The target is a DUF3253 domain-containing protein from Cyclobacteriaceae.

Target sequence: MDILKVAILEMSRIRADKSFCPSEVVRAMYPESWRHFLTDVREKAWEMYLEGEINLSQKGKSLDKHQKPRGPLRISKPISEGGC

Starting nanobody, numbered sequentially along the chain: QVQLVESGGALVQPGGSLRLSCAASGFTFLFNTMRWYRQAPGKEREWVAGISVISSSTSYEDSVKGRFTISRDDARNTVYLQMNSLKPEDTAVYYCAKESIFALDPDDQYWGQGTQVTVSS

The predicted pose of the binder on its target:
Amino acid sequence: MDILKVAILEMSRIRADKSFCPSEVVRAMYPESWRHFLTDVREKAWEMYLEGEINLSQKGKSLDKHQKPRGPLRISKPISEGGC
Amino acid sequence: QVQLVESGGALVQPGGSLRLSCAASGFTFLFNTMRWYRQAPGKEREWVAGISVISSSTSYEDSVKGRFTISRDDARNTVYLQMNSLKPEDTAVYYCAKESIFALDPDDQYWGQGTQVTVSS
Repeated sequence: MDILKVAILEMSRIRADKSFCPSEVVRAMYPESWRHFLTDVREKAWEMYLEGEINLSQKGKSLDKHQKPRGPLRISKPISEGGC
Repeated sequence: QVQLVESGGALVQPGGSLRLSCAASGFTFLFNTMRWYRQAPGKEREWVAGISVISSSTSYEDSVKGRFTISRDDARNTVYLQMNSLKPEDTAVYYCAKESIFALDPDDQYWGQGTQVTVSS
């Protein structure tokens, strides 16, 4: 079981149309040790973004899938191609 | 659909023991804090015990400390309440409840049917 992937998807379900940062996931799972999991949750989020399972953005803009990001990220539901 | 099904309630003599079970489905059990509540006739529902996710930290209402033990089995999506040294004042309908660690989950308002525990001579 990929616990970080399941946690990201669960937070996405609860947050609905609101974005969240990757650290919120690990802070909820591991309140005393979350810093040790920051790289892991960011890497998992990037993988999930490339697979189309979530959206990632910085400063309100979706990321270029050809260049792995640096700095703060926001996770949200995948962008609908036919929607608004 | 969230389901919480309590079982294991029975009639037992003072000083006896019971183990309650709560079978959970319809949500990600691993990321939900689980709690037991009880409601005696004519009284408000009161918190009894809780168990956190992952580290499984436990907490108890003062009157049950040392007598009751909450545990969880994440593989079976089940939470348990081991009740020892039962007293007549423990007589109540017992309910389990869930609360997501990710906060503000509308499914956290669900209540099952409960299971009756009666402690009588």

All structures and effects come from comparing computed predictions, and none is measured.

## Design 1: F31I, I54T and I101F

F31I, I54T and I101F yield a binder predicted to grip the target far less firmly than its parent, the starting nanobody. In the parent, F31 of CDR1 lies against target I3, V6, A7, E10 and M29. I54 of CDR2 meets target M29 and Y30, and I101 of CDR3 meets target A28 and M29. With all three hydrophobic side chains altered, no reliable pose emerges, and the loss cannot be assigned to any one change.

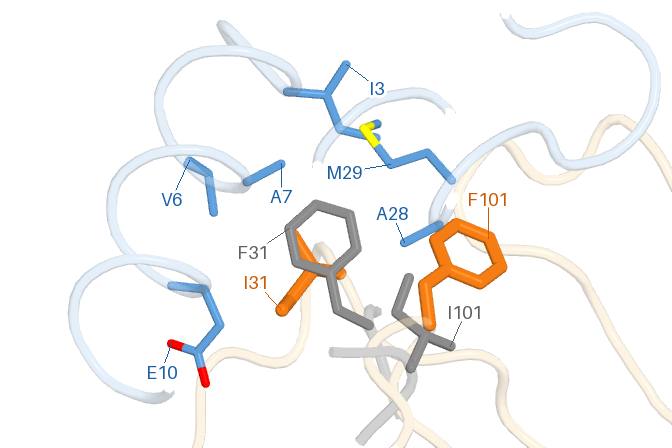
F31I and I101F near target I3, V6, A7, E10, A28 and M29, with old side chains gray, new ones orange and target residues blue. In every panel, a dashed line is a polar contact in that particular model; the text counts only contacts that most of the models share.

## Design 2: I101E

The I101E variant is predicted to be a much weaker binder than the parent, and its placement is uncertain. The change probably puts a carboxylate against the nonpolar side chains of target A28 and M29, which cannot compensate for burying a charge.

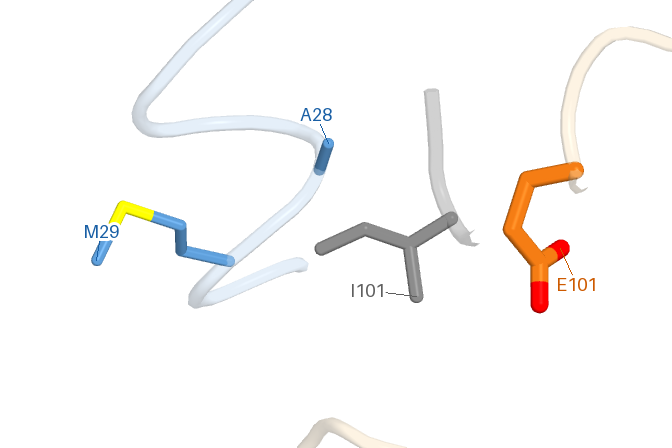
I101E laid onto the parent's pose, beside target A28 and M29.

## Design 3: T28A, I54V and F102R

The variant with T28A, I54V and F102R behaves in the model as a severely compromised binder. In the parent, T28 of CDR1 hydrogen-bonds to target E10, while F102 of CDR3 nestles among target A7, E10, M11, I14 and A28. Alanine lacks the hydroxyl, valine shortens position 54, and arginine brings charge to a largely nonpolar site. Any of these could contribute, and the variant has no dependable pose.

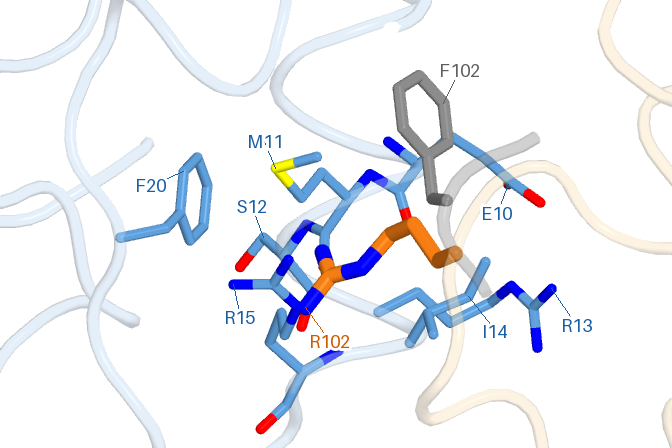
F102R laid onto the parent's pose, with target E10 through R15 and F20.

## Design 4: T28Y, L30T and F102I

Together, T28Y, L30T and F102I greatly hinder predicted binding. They replace the binder's hydrogen-bond donor to target E10, a CDR1 leucine resting on target I3, and the broadly packed CDR3 ring. Reduced hydrophobic contact is a plausible cause, but the complex is too uncertain to confirm it.

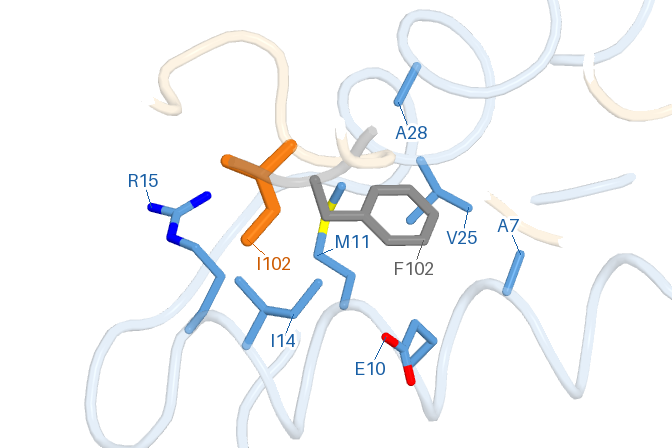
F102I among target A7, E10, M11, I14, R15, V25 and A28.

## Design 5: F31W

With F31W, predicted binding goes down, and the binder is no longer placed with confidence. Tryptophan remains aromatic but is larger, which suggests that the patch around target I3, V6, A7, E10 and M29 fits a phenyl ring better than an indole.

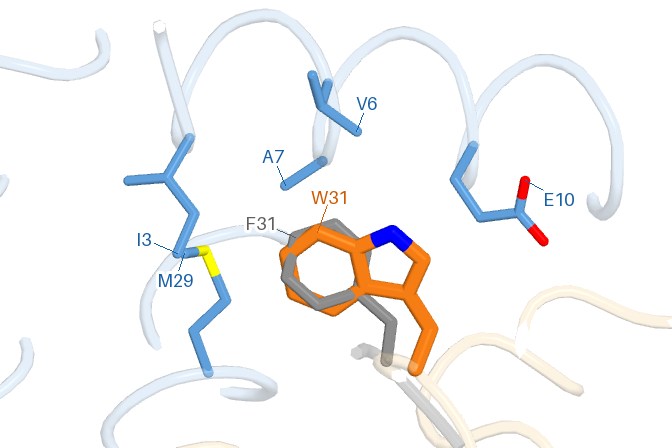
F31W against target I3, V6, A7, E10 and M29.

## Design 6: I54V, I101H and F102D

I54V, I101H and F102D yield a binder expected to hold the target far more loosely than the parent does. Both isoleucines touching target M29 are replaced, and the ring at binder position 102 becomes an acid. No convincing complex forms, perhaps because CDR3 is now too polar, although the changes are not separated here.

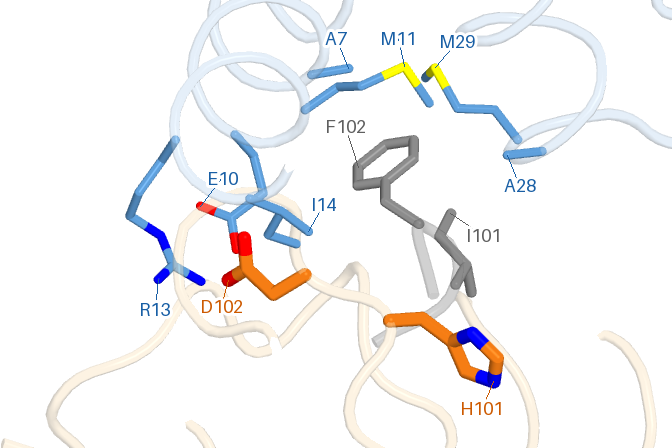
F102D and I101H laid onto the parent's pose, near target A7, E10, M11, I14, A28 and M29.

## Design 7: F102D

The F102D variant is computed to be a far weaker binder than the parent. This change alone is enough to leave the pose unresolved. Aspartate is too short and polar to replace the ring against target A7, M11, I14 and A28, and it may also be repelled by target E10.

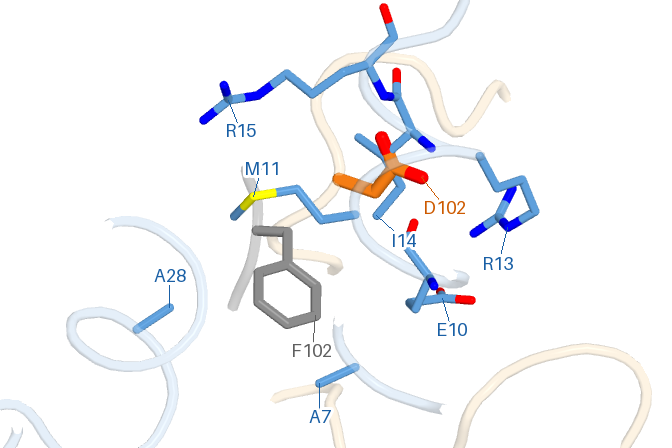
F102D laid onto the parent's pose, among target A7, E10, M11, R13, I14, R15 and A28.

## Design 8: I54L, I101W and F102N

The variant with I54L, I101W and F102N is modelled as a badly compromised binder, with no trustworthy pose. It reshapes one contact with target M29, enlarges another, and exchanges the ring beside target M11 and I14 for a small amide. Crowding and lost packing are both possible explanations.

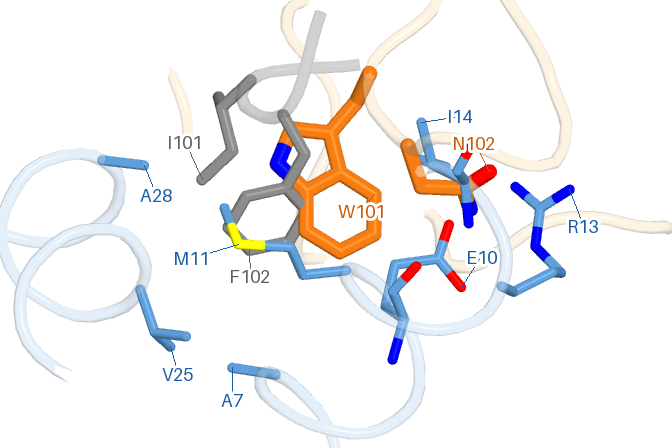
F102N and I101W laid onto the parent's pose, near target A7, E10, M11, I14, V25 and A28.

## Design 9: L104V

L104V helps predicted binding. In CDR3, the parent's leucine only grazes target I14, whereas valine rests against target R15. The backbone of binder F102 gains a hydrogen bond to that arginine, while binder D105 loses its salt bridge to target R13. The shorter side chain may let the loop settle toward target R15. This design becomes the parent.

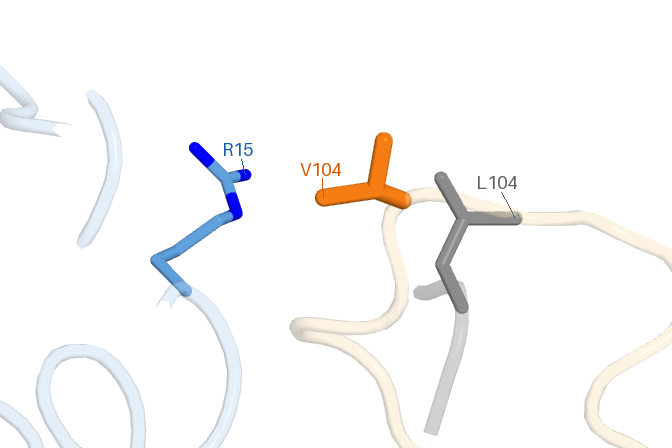
L104V beside target R15.

## Design 10: I101Y

With I101Y, predicted binding falls far below that of the new parent, and the docking becomes unreliable. Since glutamate also fares poorly here, the surface at target A28 and M29 appears to prefer a compact nonpolar side chain to a charged or bulky one.

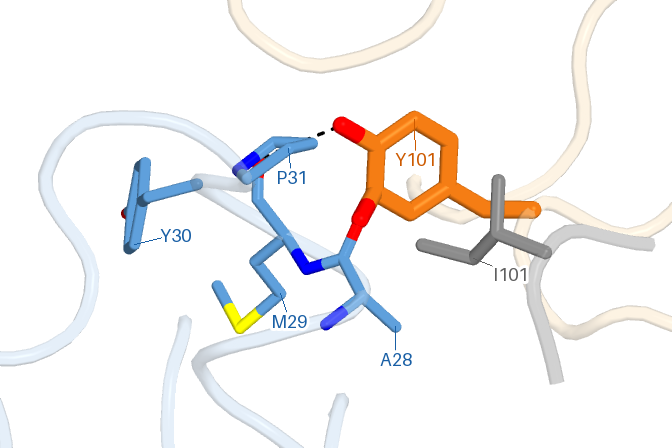
I101Y near target A28, M29, Y30 and P31.

## Design 11: T28Y, I101V and F102L

T28Y, I101V and F102L yield a binder with a much weaker predicted grip than the parent. Both CDR3 replacements remain hydrophobic but offer less surface to target M11, I14, A28 and M29, so shape may matter as well as polarity. However, the threonine bonded to target E10 is also replaced, and without a settled pose the cause stays open.

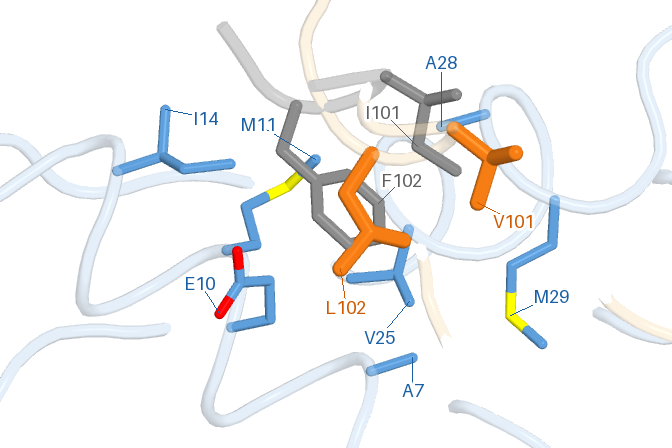
F102L and I101V among target A7, E10, M11, I14, V25, A28 and M29.

## Design 12: L30F, S100R and I101A

The variant with L30F, S100R and I101A is predicted to be a far weaker binder than the parent. It adds bulk near target I3, puts a long cation where a CDR3 serine brushes target I14, and removes most of the side chain covering target A28 and M29. The binder cannot be positioned reliably, and no single change can be blamed.

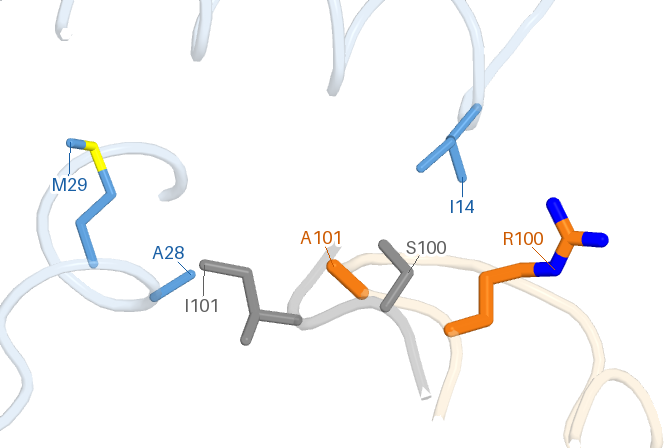
I101A and S100R laid onto the parent's pose, near target I14, A28 and M29.

## Design 13: L30V

Variant L30V behaves in the prediction as a heavily compromised binder. Leucine sits against target I3, which the shorter valine scarcely reaches. Binder F102 and V104 also lose their contacts with target R15, suggesting that a gap at CDR1 shifts how the whole nanobody sits.

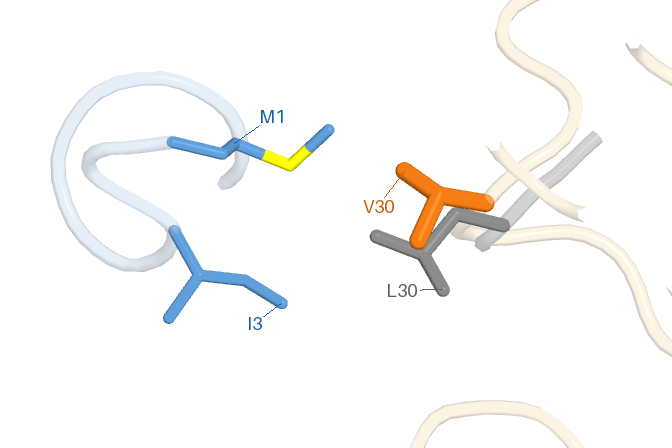
L30V near target M1 and I3.

## Design 14: S100N

S100N helps modelled binding. Where serine only skims target I14, asparagine packs against it and hydrogen-bonds to target E10. Binder F102 also gains contact with target V25 and M29. The neutral amide seems long enough to reach the glutamate without crowding the loop. The design, carrying L104V and S100N, becomes the parent.

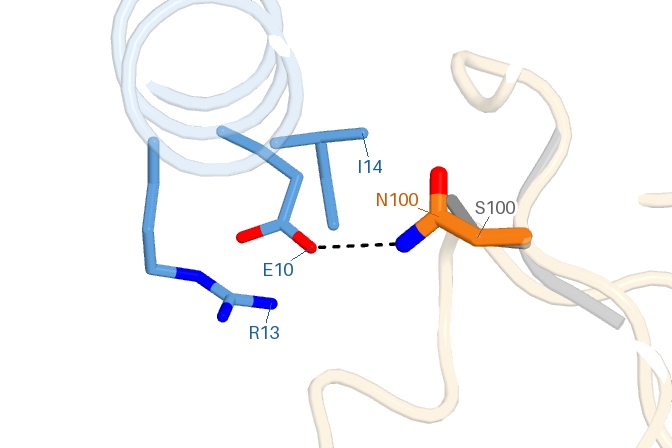
S100N with target E10, R13 and I14.

## Design 15: L30I

With L30I, predicted binding stays about level, and the parent is kept. In this parent, binder L30 lies against target M1, and isoleucine does the same. Isoleucine branches like valine but matches leucine in size, so the loss with L30V probably reflects size more than branching.

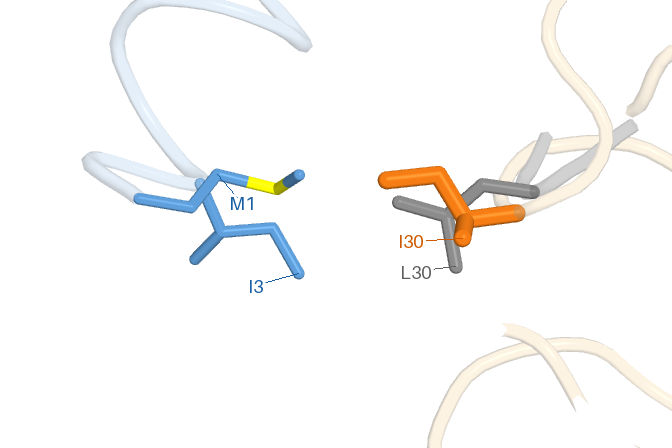
L30I near target M1 and I3.

## Design 16: S52Q

S52Q yields a binder predicted to grip the target about as firmly as the parent. This CDR2 serine has no persistent target contact, while the longer glutamine hydrogen-bonds to the backbone of target A28. The bond may only repay the cost of desolvating and ordering a flexible side chain. The parent is unchanged.

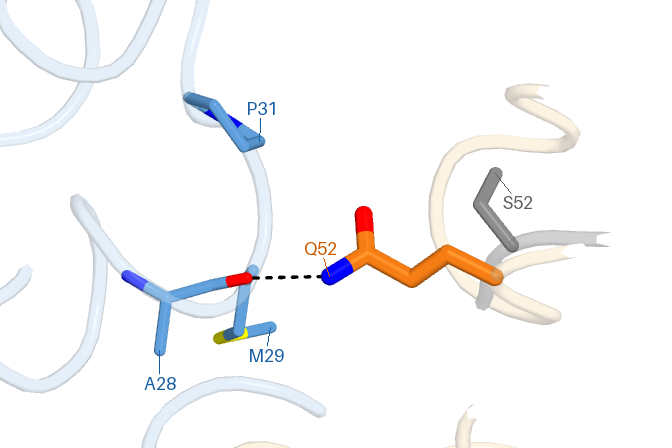
S52Q near target A28, M29 and P31.

## Design 17: T33I, S52Q and I54V

The variant with T33I, S52Q and I54V is predicted to be a stronger binder than the parent. Binder Q52 now hydrogen-bonds to the backbones of both target A28 and M29. Binder V54 keeps isoleucine's contact with target M29 but not those with I3 and Y30, and binder F31 also loses target I3. Position 33 of CDR1 makes no lasting target contact before or after.

Because S52Q alone is neutral, T33I, I54V or both probably contribute, perhaps by letting the glutamine sit closer. All three changes are carried forward.

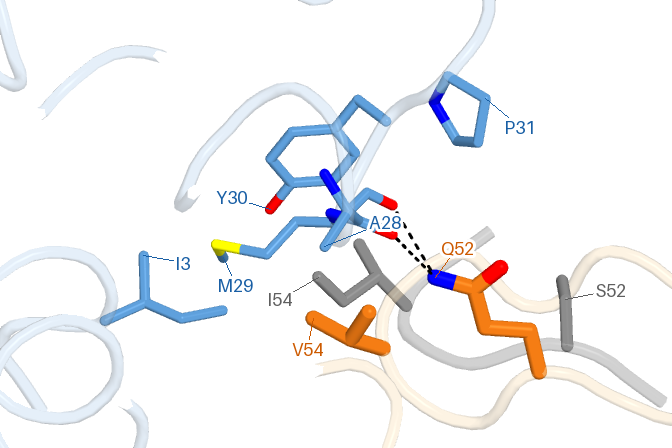
I54V and S52Q near target I3, A28, M29, Y30 and P31.

## Design 18: S56G

Variant S56G behaves in the model as a binder roughly equivalent to the parent. Neither serine nor glycine at this CDR2 position engages the target consistently, and the change is not retained.

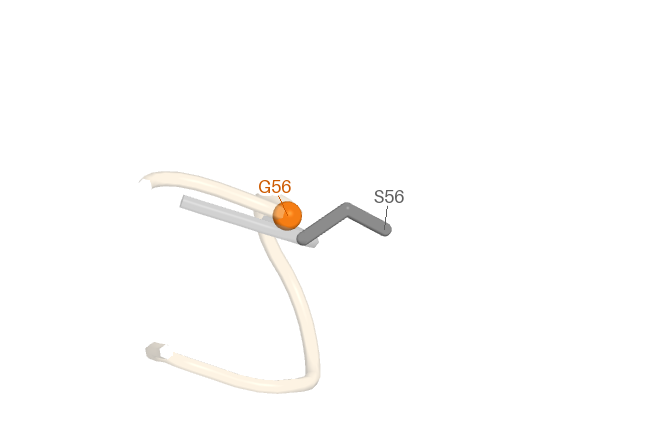
S56G, with no target residue close enough to be drawn.

## The resulting design

The best design overall is design 17, which carries T33I, S52Q, I54V, S100N and L104V. It is predicted to bind far better than the starting nanobody, with a confidently modelled interface.

Final sequence: QVQLVESGGALVQPGGSLRLSCAASGFTFLFNIMRWYRQAPGKEREWVAGIQVVSSSTSYEDSVKGRFTISRDDARNTVYLQMNSLKPEDTAVYYCAKENIFAVDPDDQYWGQGTQVTVSS

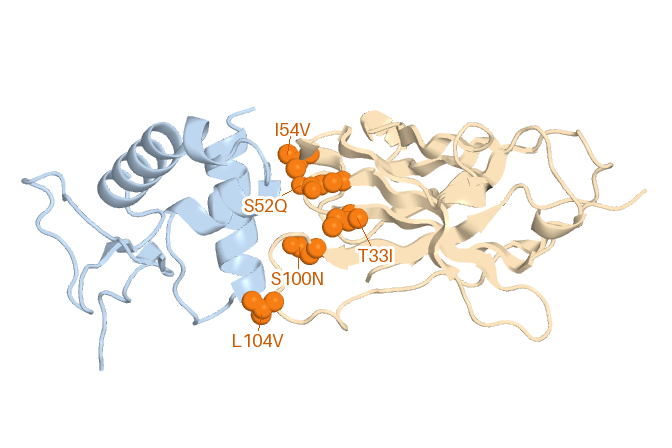
The final complex, with the target pale blue, the binder pale orange and the side chains that differ from the start as orange spheres.

The predictions favor closely fitted hydrophobic side chains against the target's helices. Binder F102 is central, covering target A7, E10, M11, I14, V25, A28 and M29, with binder I101 alongside on the last two. In CDR1, phenylalanine is favored at 31, against target V6, A7 and E10, and leucine or isoleucine at 30, near the target's N terminus.

Around this core, the predictions favor neutral amides and small aliphatic residues. Binder N100 bonds to target E10, and binder V104 rests on target R15. Binder Q52 reaches the target backbone at A28 and M29, although a gain appears only when it is combined with I33 and V54.

The changes to avoid, on predictions for single substitutions, are an acid at binder position 101 or 102, tyrosine at 101, tryptophan at 31 and valine at 30. Every other replacement of I101 or F102 also accompanies a large predicted loss, but only in combinations, so keeping both is the best-supported choice.